User: The target is a bacterial gamma-glutamylcyclotransferase AIG2-like domain-containing protein, and the binder is an antibody Fv.

Target sequence: MNIVECLFSYGTLQNTSVQLETFGRKLEGHADQLLGHKLEMVEICDVDVVALSGETHHPIAVVSKDKNDFVSGVIFEITPEELAQSDEYEVNEYKRVMGEFKSGQKAWVYVQA

Starting Fv: VH: QVQLQESGPGLVKPSETLSLTCTVSGFKVEYWVWHWVRQAPGKGLEWLGVILGDGKAYYNTPFTSRLTISVDTSKNQFSLKLSSVTAADTAVYYCAREYGRALDHWGQGTLVTVSS VL: EIVLTQSPDFQSVTPKEKVTITCRASQSVRTYLHWYQQKPDQSPKLLIKHITTLESGIPSRFSGSGSGTDFTLTINSLEAEDAATYYCQQQYGRPSTFGQGTKLEIK

Co-folded model of the target and the binder:
């Protein structure tokens, strides 16, 4: 694995089994905070998903008017190929952007599309 | 270099349990995803099941009552047990590593014959 | 279960010819379609992952194409060492499944 991308997760990609299923390996990561964002609950649009899960909403990072707001999560080091697989794992309701973090690091993050 | 090596008895009697081990070198077994695939003589490839490095396993539907896949992190191995075998279970058995959902490394295979 | 149907089952081919093998899935497998080569008495070897991506060390005469349910493996100028059985595999749904295989022989 010669090229390293950084991906921040505040959701299910932090789970080891999800990593193994999505990427085929356990990821290495470290805690950080996404600056200038907050979590909001967004409605699940697929009625079959709502009927099966019993959940109507999921958390999503959105830009906050308060620059002191942040989202806690984990930055993982991944390959460009793994970043493409992460895009397939995440649904159409997200877009991937470069975020700024408390550590001074930059990493990809999924936010509201 | 990643190397996978199947081992176990080549001959198993009907109704007994087929037991195979895949020894992994070059990677820690708990960090990856591992498959068992078999091939009856002159036939195609048949997917048996998968185990995640954390111990979670999933099996092909016809095998759910007879098949167990497990991981042993202390020996860096994963294993297959198939109970109540018949002649239909005679095959070459392969272990394989999954990465990016493709099977990019395979063992050399071991023939298991089920015969009286 | 997602069924993969390959065509043809068998093909006798002259060296340097173009060979096309198809794989049809009973439902969409998105990008999770892979191709393997198996020579006699050998283990399968990954050729192409995710429809089009050539595995490291595989000759450029191999290529993959398709989307959704219809996929093609192409060998643009067949060489003698390409005589083998070729399998497609889907890893979108569980259980994972293989096509029945396509055997290529040299005339």
């Amino acid at each position: 694995m010669n090229i390293v991308e950084c991906l921040f997760s505040y959701g299910t990609l932090q789970n080891t089994s999800v990593q193994l299923e999505t990427f085929g390996r356990k990821l290495e990561g470290h805690a950080d905070q996404l600056l200038g964002h907050k979590l909001e609950m967004v409605e699940i649009c697929d009625v079959d998903v709502v009927a099966l899960s019993g959940e109507t909403h999921h958390p999503i990072a959105v830009v906050s008017k308060d620059k002191n707001d942040f989202v806690s999560g984990v930055i993982f080091e991944i390959t460009p190929e793994e970043l493409a697989q992460s895009d397939e794992y995440e649904v159409n309701e997200y877009k991937r952007v470069m975020g700024e973090f408390k550590s001074g690091q930059k990493a990809w993050v999924y936010v509201q599309a | 270099q990643v190397q996978l090596q199947e081992s176990g008895p080549g001959l198993v009697k009907p109704s007994e349990t087929l037991s195979l081990t895949c020894t992994v070198s070059g990677f820690k077994v708990e960090y990856w995803v591992w498959h068992w695939v078999r091939q009856a003589p002159g036939k195609g490839l048949e997917w048996l099941g998968v185990i995640l490095g954390d111990g979670k396993a999933y099996y092909n539907t016809p095998f759910t009552s007879r098949l167990t896949i497990s991981v042993d992190t202390s020996k860096n191995q994963f294993s297959l047990k198939l109970s109540s075998v018949t002649a239909a279970d005679t095959a070459v058995y392969y272990c394989a590593r999954e990465y990016g959902r493709a099977l990019d490394h395979w063992g050399q295979g071991t023939l298991v014959t089920v015969s009286s | 279960e997602i069924v993969l149907t390959q065509s043809p089952d068998f093909q006798s081919v002259t060296p340097k010819e173009k060979v096309t093998i198809t794989c049809r899935a009973s439902q969409s497998v998105r990008t999770y379609l892979h191709w393997y080569q198996q020579k006699p008495d050998q283990s399968p070897k990954l050729l192409i992952k995710h429809i089009t991506t050539l595995e490291s060390g595989i000759p450029s005469r191999f290529s993959g194409s398709g989307s959704g349910t219809d996929f093609t493996l192409t060998i643009n100028s067949l060489e003698a060492e390409d005589a083998a059985t070729y399998y497609c595999q889907q890893q979108y749904g569980r259980p994972s499944t293989f096509g029945q295989g396509t055997k290529l022989e040299i005339k």

Where does the Fv sit?

Reply: All structures and binding outcomes here are computed, not measured. Numbering is sequential along each chain; H: and L: mark the binder's heavy and light chains, and target residues have no prefix.

The site centres on a helix bearing Ser17, Leu20, Glu21 and Phe23, and the following loop from Gly24 to Lys26. H:Val33 and H:Leu52 cover Leu20, while H:Tyr31 and H:Gly100 make backbone hydrogen bonds with Lys26 and Phe23, respectively. H:Tyr99 reaches Glu82 on another helix, and L:Arg94 pairs with Glu21. Each trial is compared with the reference, the best design so far.

User: Characterise the binding outcome of H:L52V with H:G53K.

Reply: Greatly impaired predicted binding. In CDR-H2, H:Leu52 rests against Ser17, Leu20 and Glu21, and H:Gly53 grazes Leu20. The variant has no reliable pose. Valine may fall short of the helix, or lysine may crowd it, but the effects cannot be separated.

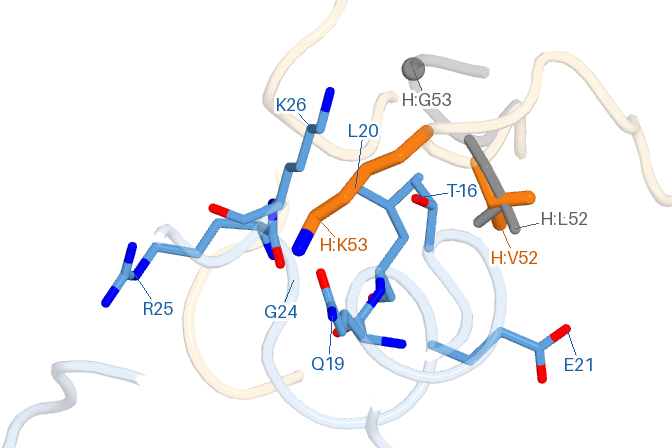
H:L52V and H:G53K are laid onto the earlier pose near Leu20 and Glu21, with old side chains gray, new ones orange and target residues blue. Throughout, dashed lines are the polar contacts of just the one model drawn; the text follows the consensus of the predictions, so the two can differ.

User: Up, down, or flat: how does L:R94H affect binding?

Reply: Sharply down, in the prediction. L:Arg94 in CDR-L3 forms a salt bridge with Glu21, and with histidine the Fv cannot be placed confidently. A shorter, mostly neutral side chain probably cannot replace that pairing.

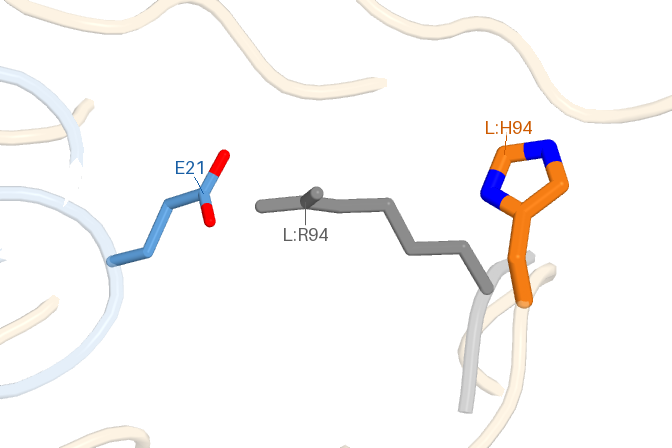
L:R94H is shown beside Glu21.

User: Is H:Y31D with H:E98N an improvement over the reference?

Reply: Yes, a predicted improvement, and both substitutions carry forward. H:Asp31 in CDR-H1 keeps tyrosine's backbone bond and packing with Lys26. In CDR-H3, H:Glu98 brushes Leu20, Glu21 and Gly24, whereas asparagine brushes only Gly24. H:Trp32 also loses its packing against Met1. Aspartate may complement Lys26, or asparagine may ease repulsion from Glu21; neither is isolated.

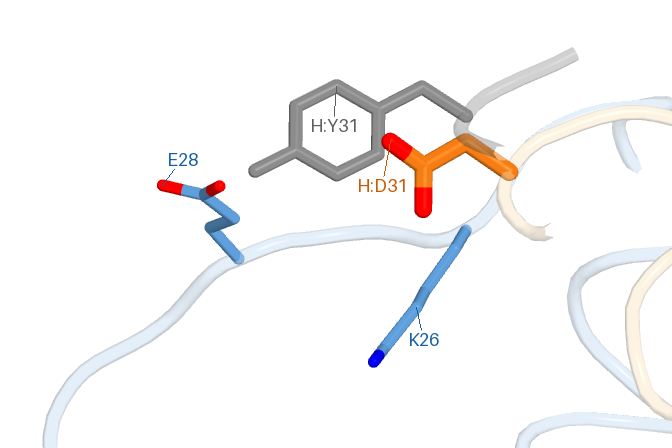
H:Y31D is shown with Lys26 and Glu28.

User: How would you describe the impact of H:L52V with L:R94N?

Reply: Strongly negative, by prediction. The pair shortens the leucine lying on the helix and removes the charge facing Glu21, and no dependable pose emerges. Given the histidine result, losing arginine could be enough.

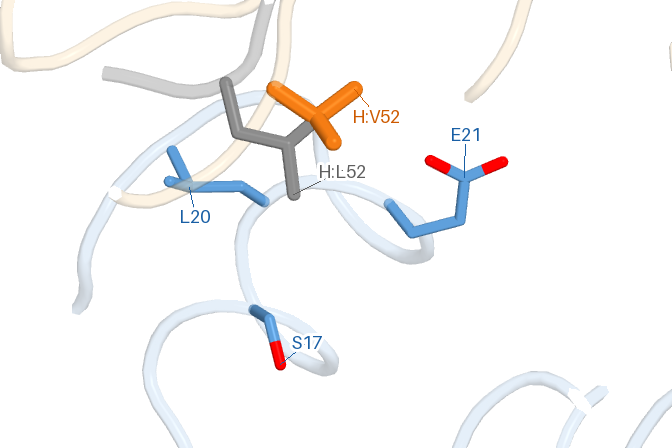
H:L52V is shown with Ser17, Leu20 and Glu21.

User: Is H:D31Y with L:Y32L expected to enhance or reduce affinity?

Reply: Expected to reduce it greatly. In the reference, H:Asp31 holds Lys26 and L:Tyr32 in CDR-L1 skims Glu88. The variant's placement is uncertain, and these contacts do not explain so large a drop.

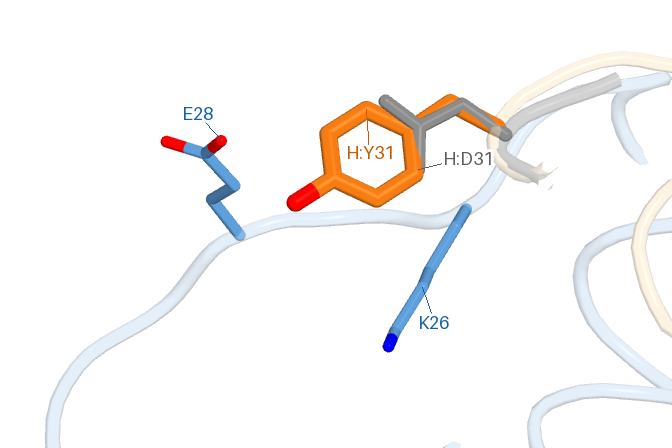
H:D31Y is shown with Lys26 and Glu28.

User: Characterise the outcome of L:T31K.

Reply: Improved predicted binding, so it joins the reference. Neither residue at this CDR-L1 position contacts the target consistently, although H:Tyr99 gains packing against Gly24. The added positive charge may suit this acidic surface from a distance.

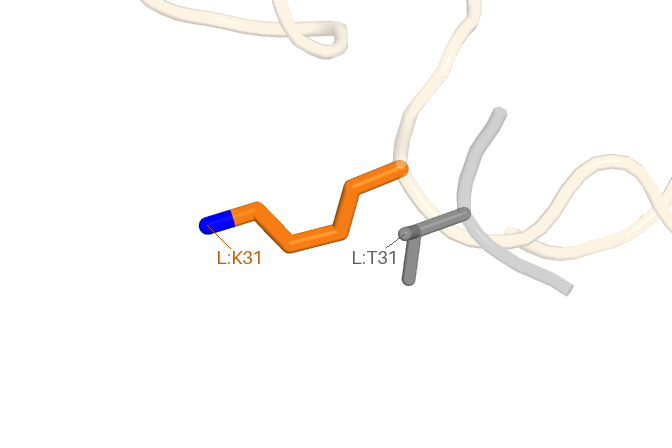
L:T31K is shown with no target residue close enough to draw.

User: Up, down, or flat for H:D31L with H:N98D?

Reply: Down, as modelled. H:Leu31 keeps the Lys26 contacts, and H:Asp98 still just reaches Gly24, so contacts do not explain it. Charge might, since one acid disappears beside Lys26 and another returns near Glu21.

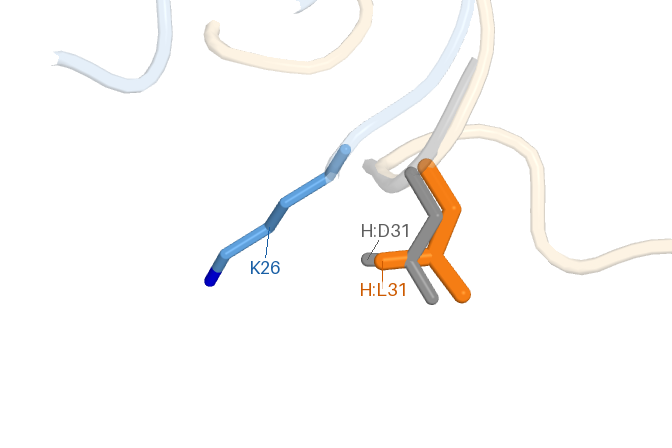
H:D31L is shown beside Lys26.

User: Does L:Y32R improve on the reference?

Reply: No, it is a predicted step backward. Tyrosine's hydrogen bond to Glu88 becomes a salt bridge, and H:Arg101 gains a bond to the Glu21 backbone. These apparent gains leave the decline unexplained, though crowding arginine beside L:Arg30 and L:Lys31 may carry a cost.

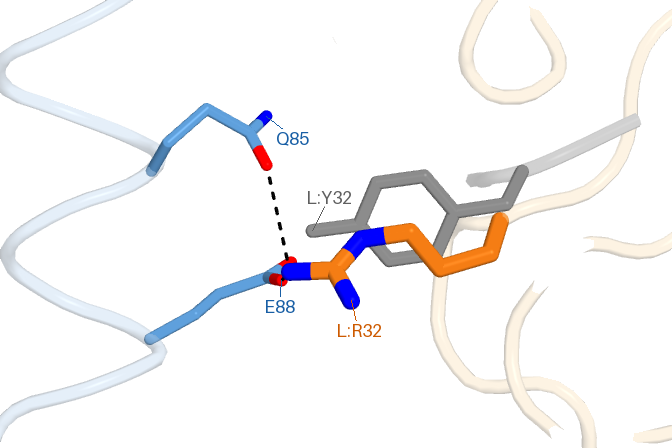
L:Y32R is shown with Gln85 and Glu88.

User: What impact does L:K49N have?

Reply: Most likely very negative for modelled binding. Although it is a framework residue, L:Lys49 forms a salt bridge with Glu81. Asparagine yields no trustworthy pose, plausibly because it lacks both the reach and the charge.

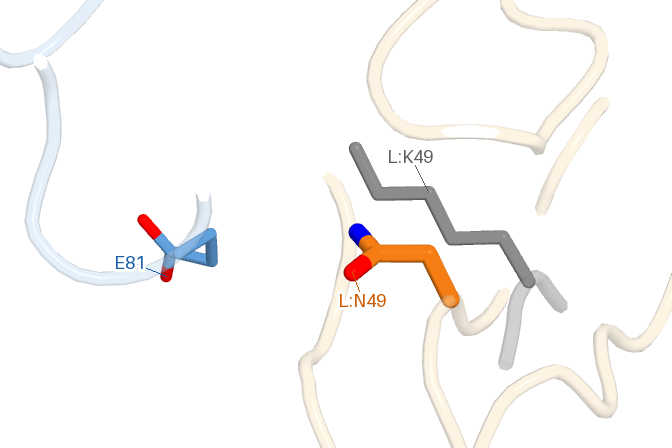
L:K49N is shown beside Glu81.

User: Should H:L52I with H:Y99L enhance or reduce affinity?

Reply: A large reduction is expected. H:Leu52 lies along the Leu20 helix, while H:Tyr99 in CDR-H3 nestles against Met1, Phe23, Gly24 and Arg25 and hydrogen bonds to Glu82. The variant has no settled placement. Leucine lacks tyrosine's ring and hydroxyl, and isoleucine branches nearer the backbone than leucine, so either substitution could contribute.

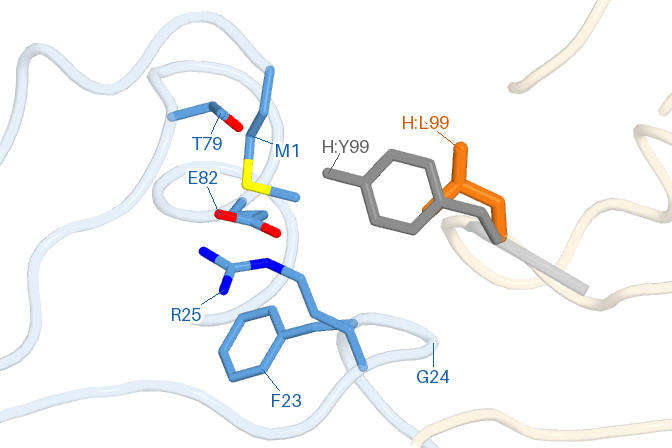
H:Y99L is shown with Met1, Phe23, Arg25 and Glu82.

User: Characterise the outcome of H:R101S with L:H50Y.

Reply: Severely impaired predicted binding. In the reference, H:Arg101 only brushes Glu21, and L:His50 in CDR-L2 hydrogen bonds to Glu81. Without a credible pose for the variant, lost positive charge and added bulk near Glu81 both remain possible causes.

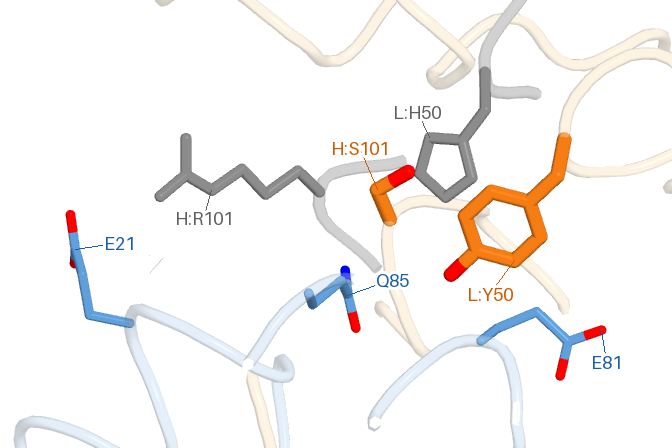
L:H50Y and H:R101S are shown with Glu21, Glu81 and Gln85.

User: Up, down, or flat for H:G53D?

Reply: Far down, as computed. H:Gly53 hardly meets Leu20, yet aspartate leaves the pose unresolved. Together with the earlier lysine-containing variant, this suggests that the loop needs glycine's small size or backbone freedom.

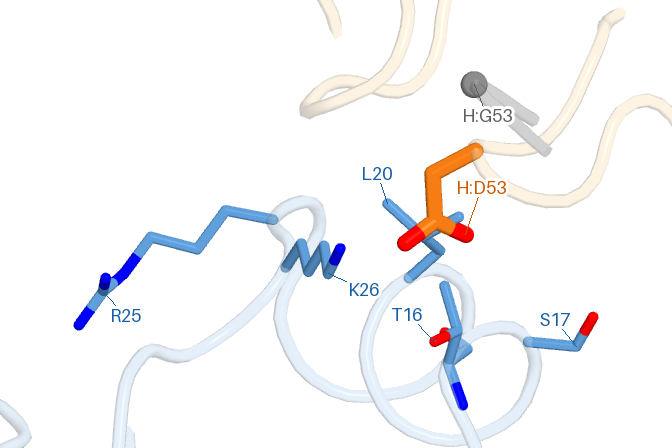
H:G53D is laid onto the earlier pose near Ser17, Leu20 and Lys26.

User: Is H:L52V with H:Y99H an improvement?

Reply: No, it is predicted to be a long step backward. Both the leucine on the helix and the tyrosine spanning Met1 and Glu82 shrink, and the Fv finds no convincing position. Lost reach at either could be responsible.

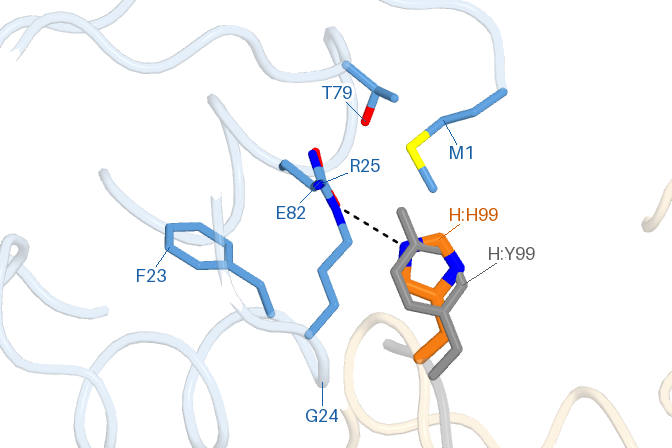
H:Y99H is shown with Met1, Phe23, Arg25 and Glu82.

User: How would you describe the impact of H:G100L?

Reply: Strongly positive, by prediction, and it becomes the reference. Leucine in CDR-H3 keeps glycine's backbone bond with Phe23 and adds packing against Phe23, Glu81, Glu82 and Gln85. It probably fills a space between the helices, lined by the phenyl ring and the carbon stems of polar side chains.

Elsewhere, H:Val33 and H:Arg101 gain bonds to the backbones of Gly24 and Glu21, respectively, and H:Tyr99 gains packing against Glu82. L:Tyr32 loses its Glu88 bond.

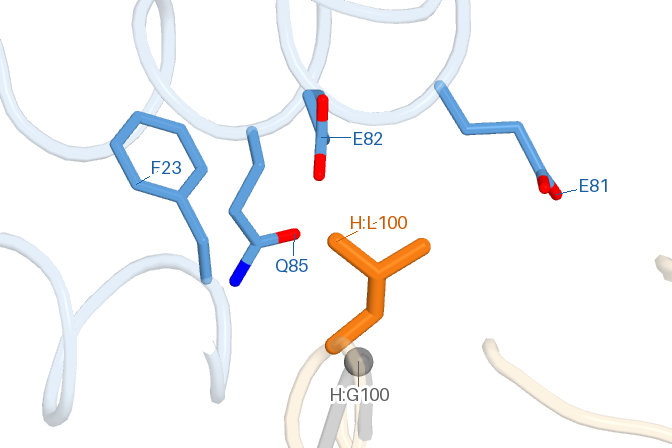
H:G100L is shown with Phe23, Glu81, Glu82 and Gln85.

User: Is H:L100H expected to enhance or reduce affinity?

Reply: Expected to reduce it steeply. Histidine hydrogen bonds to Glu81 and Glu82, and L:Tyr32 and L:His50 gain bonds too. However, leucine's packing and backbone bond with Phe23 vanish, as do H:Val33's bond with Gly24 and H:Tyr99's packing against Met1 and Phe23. The new polar contacts apparently cannot repay that lost fit.

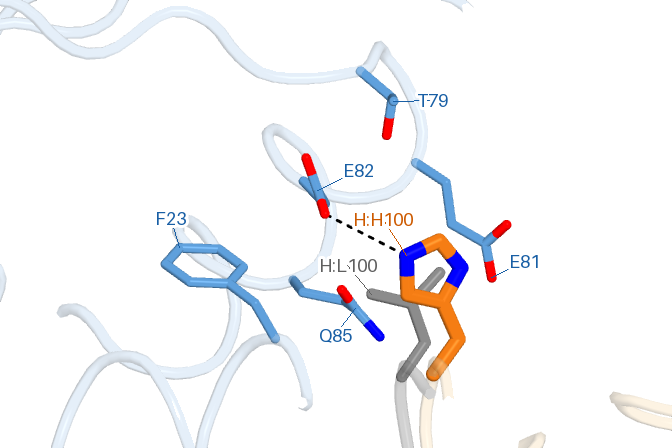
H:L100H is shown with Phe23, Glu81, Glu82 and Gln85.

User: Characterise the outcome of H:Y99G with L:Y92H.

Reply: Greatly impaired predicted binding. H:Tyr99's broad packing and Glu82 bond dwindle to a faint contact with Phe23. In CDR-L3, L:Tyr92 hydrogen bonds to Asp48, which histidine merely grazes. H:Arg101 also loses its Glu21 bond. Losing either tyrosine could matter.

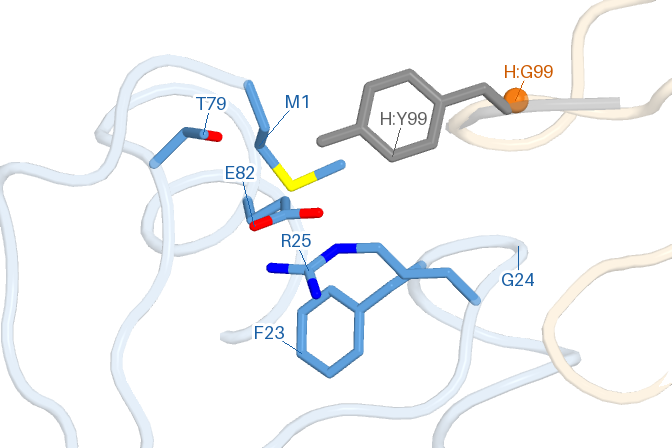
H:Y99G is shown with Met1, Phe23, Arg25 and Glu82.

User: Up, down, or flat for H:L100F with L:Y32G?

Reply: Sharply down, as modelled. Phenylalanine retains leucine's contacts, but glycine gives up L:Tyr32's hydrogen bond, which in this reference goes to Gln85. L:Lys31 loses its own Gln85 bond, and H:Val33 its Gly24 bond. The larger ring may shift the fit, or glycine may loosen CDR-L1.

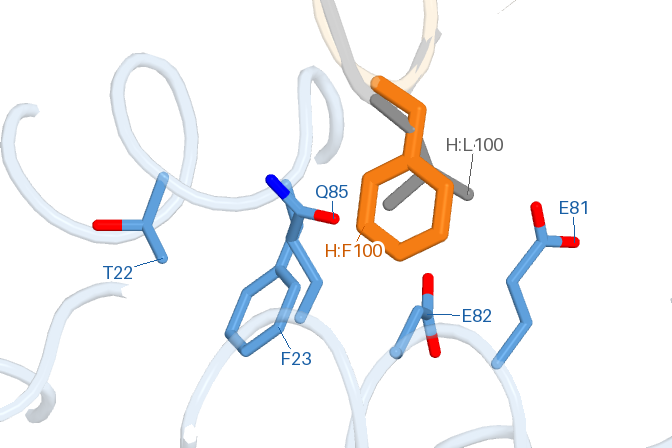
H:L100F is shown with Phe23, Glu81, Glu82 and Gln85.

User: Which design ranks best overall?

Reply: The one carrying H:Y31D, H:E98N, H:G100L and L:T31K. It has a confidently modelled interface and is predicted to bind far better than the start.

Its sequence: VH: QVQLQESGPGLVKPSETLSLTCTVSGFKVEDWVWHWVRQAPGKGLEWLGVILGDGKAYYNTPFTSRLTISVDTSKNQFSLKLSSVTAADTAVYYCARNYLRALDHWGQGTLVTVSS VL: EIVLTQSPDFQSVTPKEKVTITCRASQSVRKYLHWYQQKPDQSPKLLIKHITTLESGIPSRFSGSGSGTDFTLTINSLEAEDAATYYCQQQYGRPSTFGQGTKLEIK

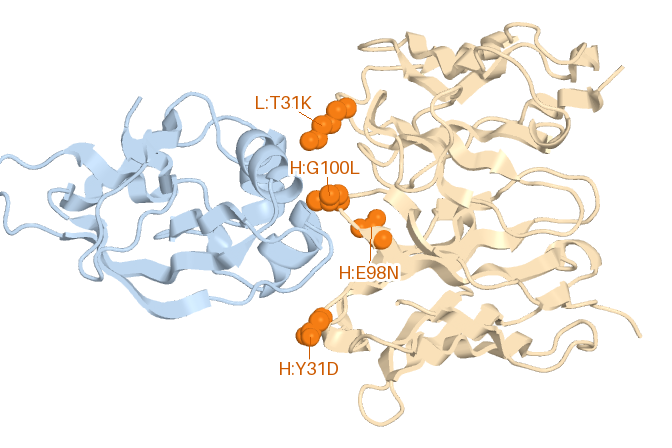
The final complex shows the target in pale blue, the binder in pale orange and side chains that differ from the start as orange spheres.

User: What does this target want from a binder?

Reply: The predictions favor a packed centre, with backbone bonds to Phe23, Gly24 and Lys26. The clearest preference is for nonpolar H:Leu100 between the helices. Aromatic H:Tyr99 beside it and H:Leu52 over Leu20 also appear worth keeping, though they change only in paired trials.

Around that centre, they favor long, positive side chains: L:Arg94 at Glu21, L:Lys49 at Glu81, and L:Lys31 by Gln85 and Glu88. H:Asp31 and H:Asn98 are favored as a pair, while L:Tyr32 and L:Tyr92 supply hydrogen bonds to Gln85 and Asp48.

They argue against removing those salt bridges, replacing H:Gly53 with a charged residue, swapping L:Tyr32 for arginine, or trading the close fit against Phe23 for extra polar contacts.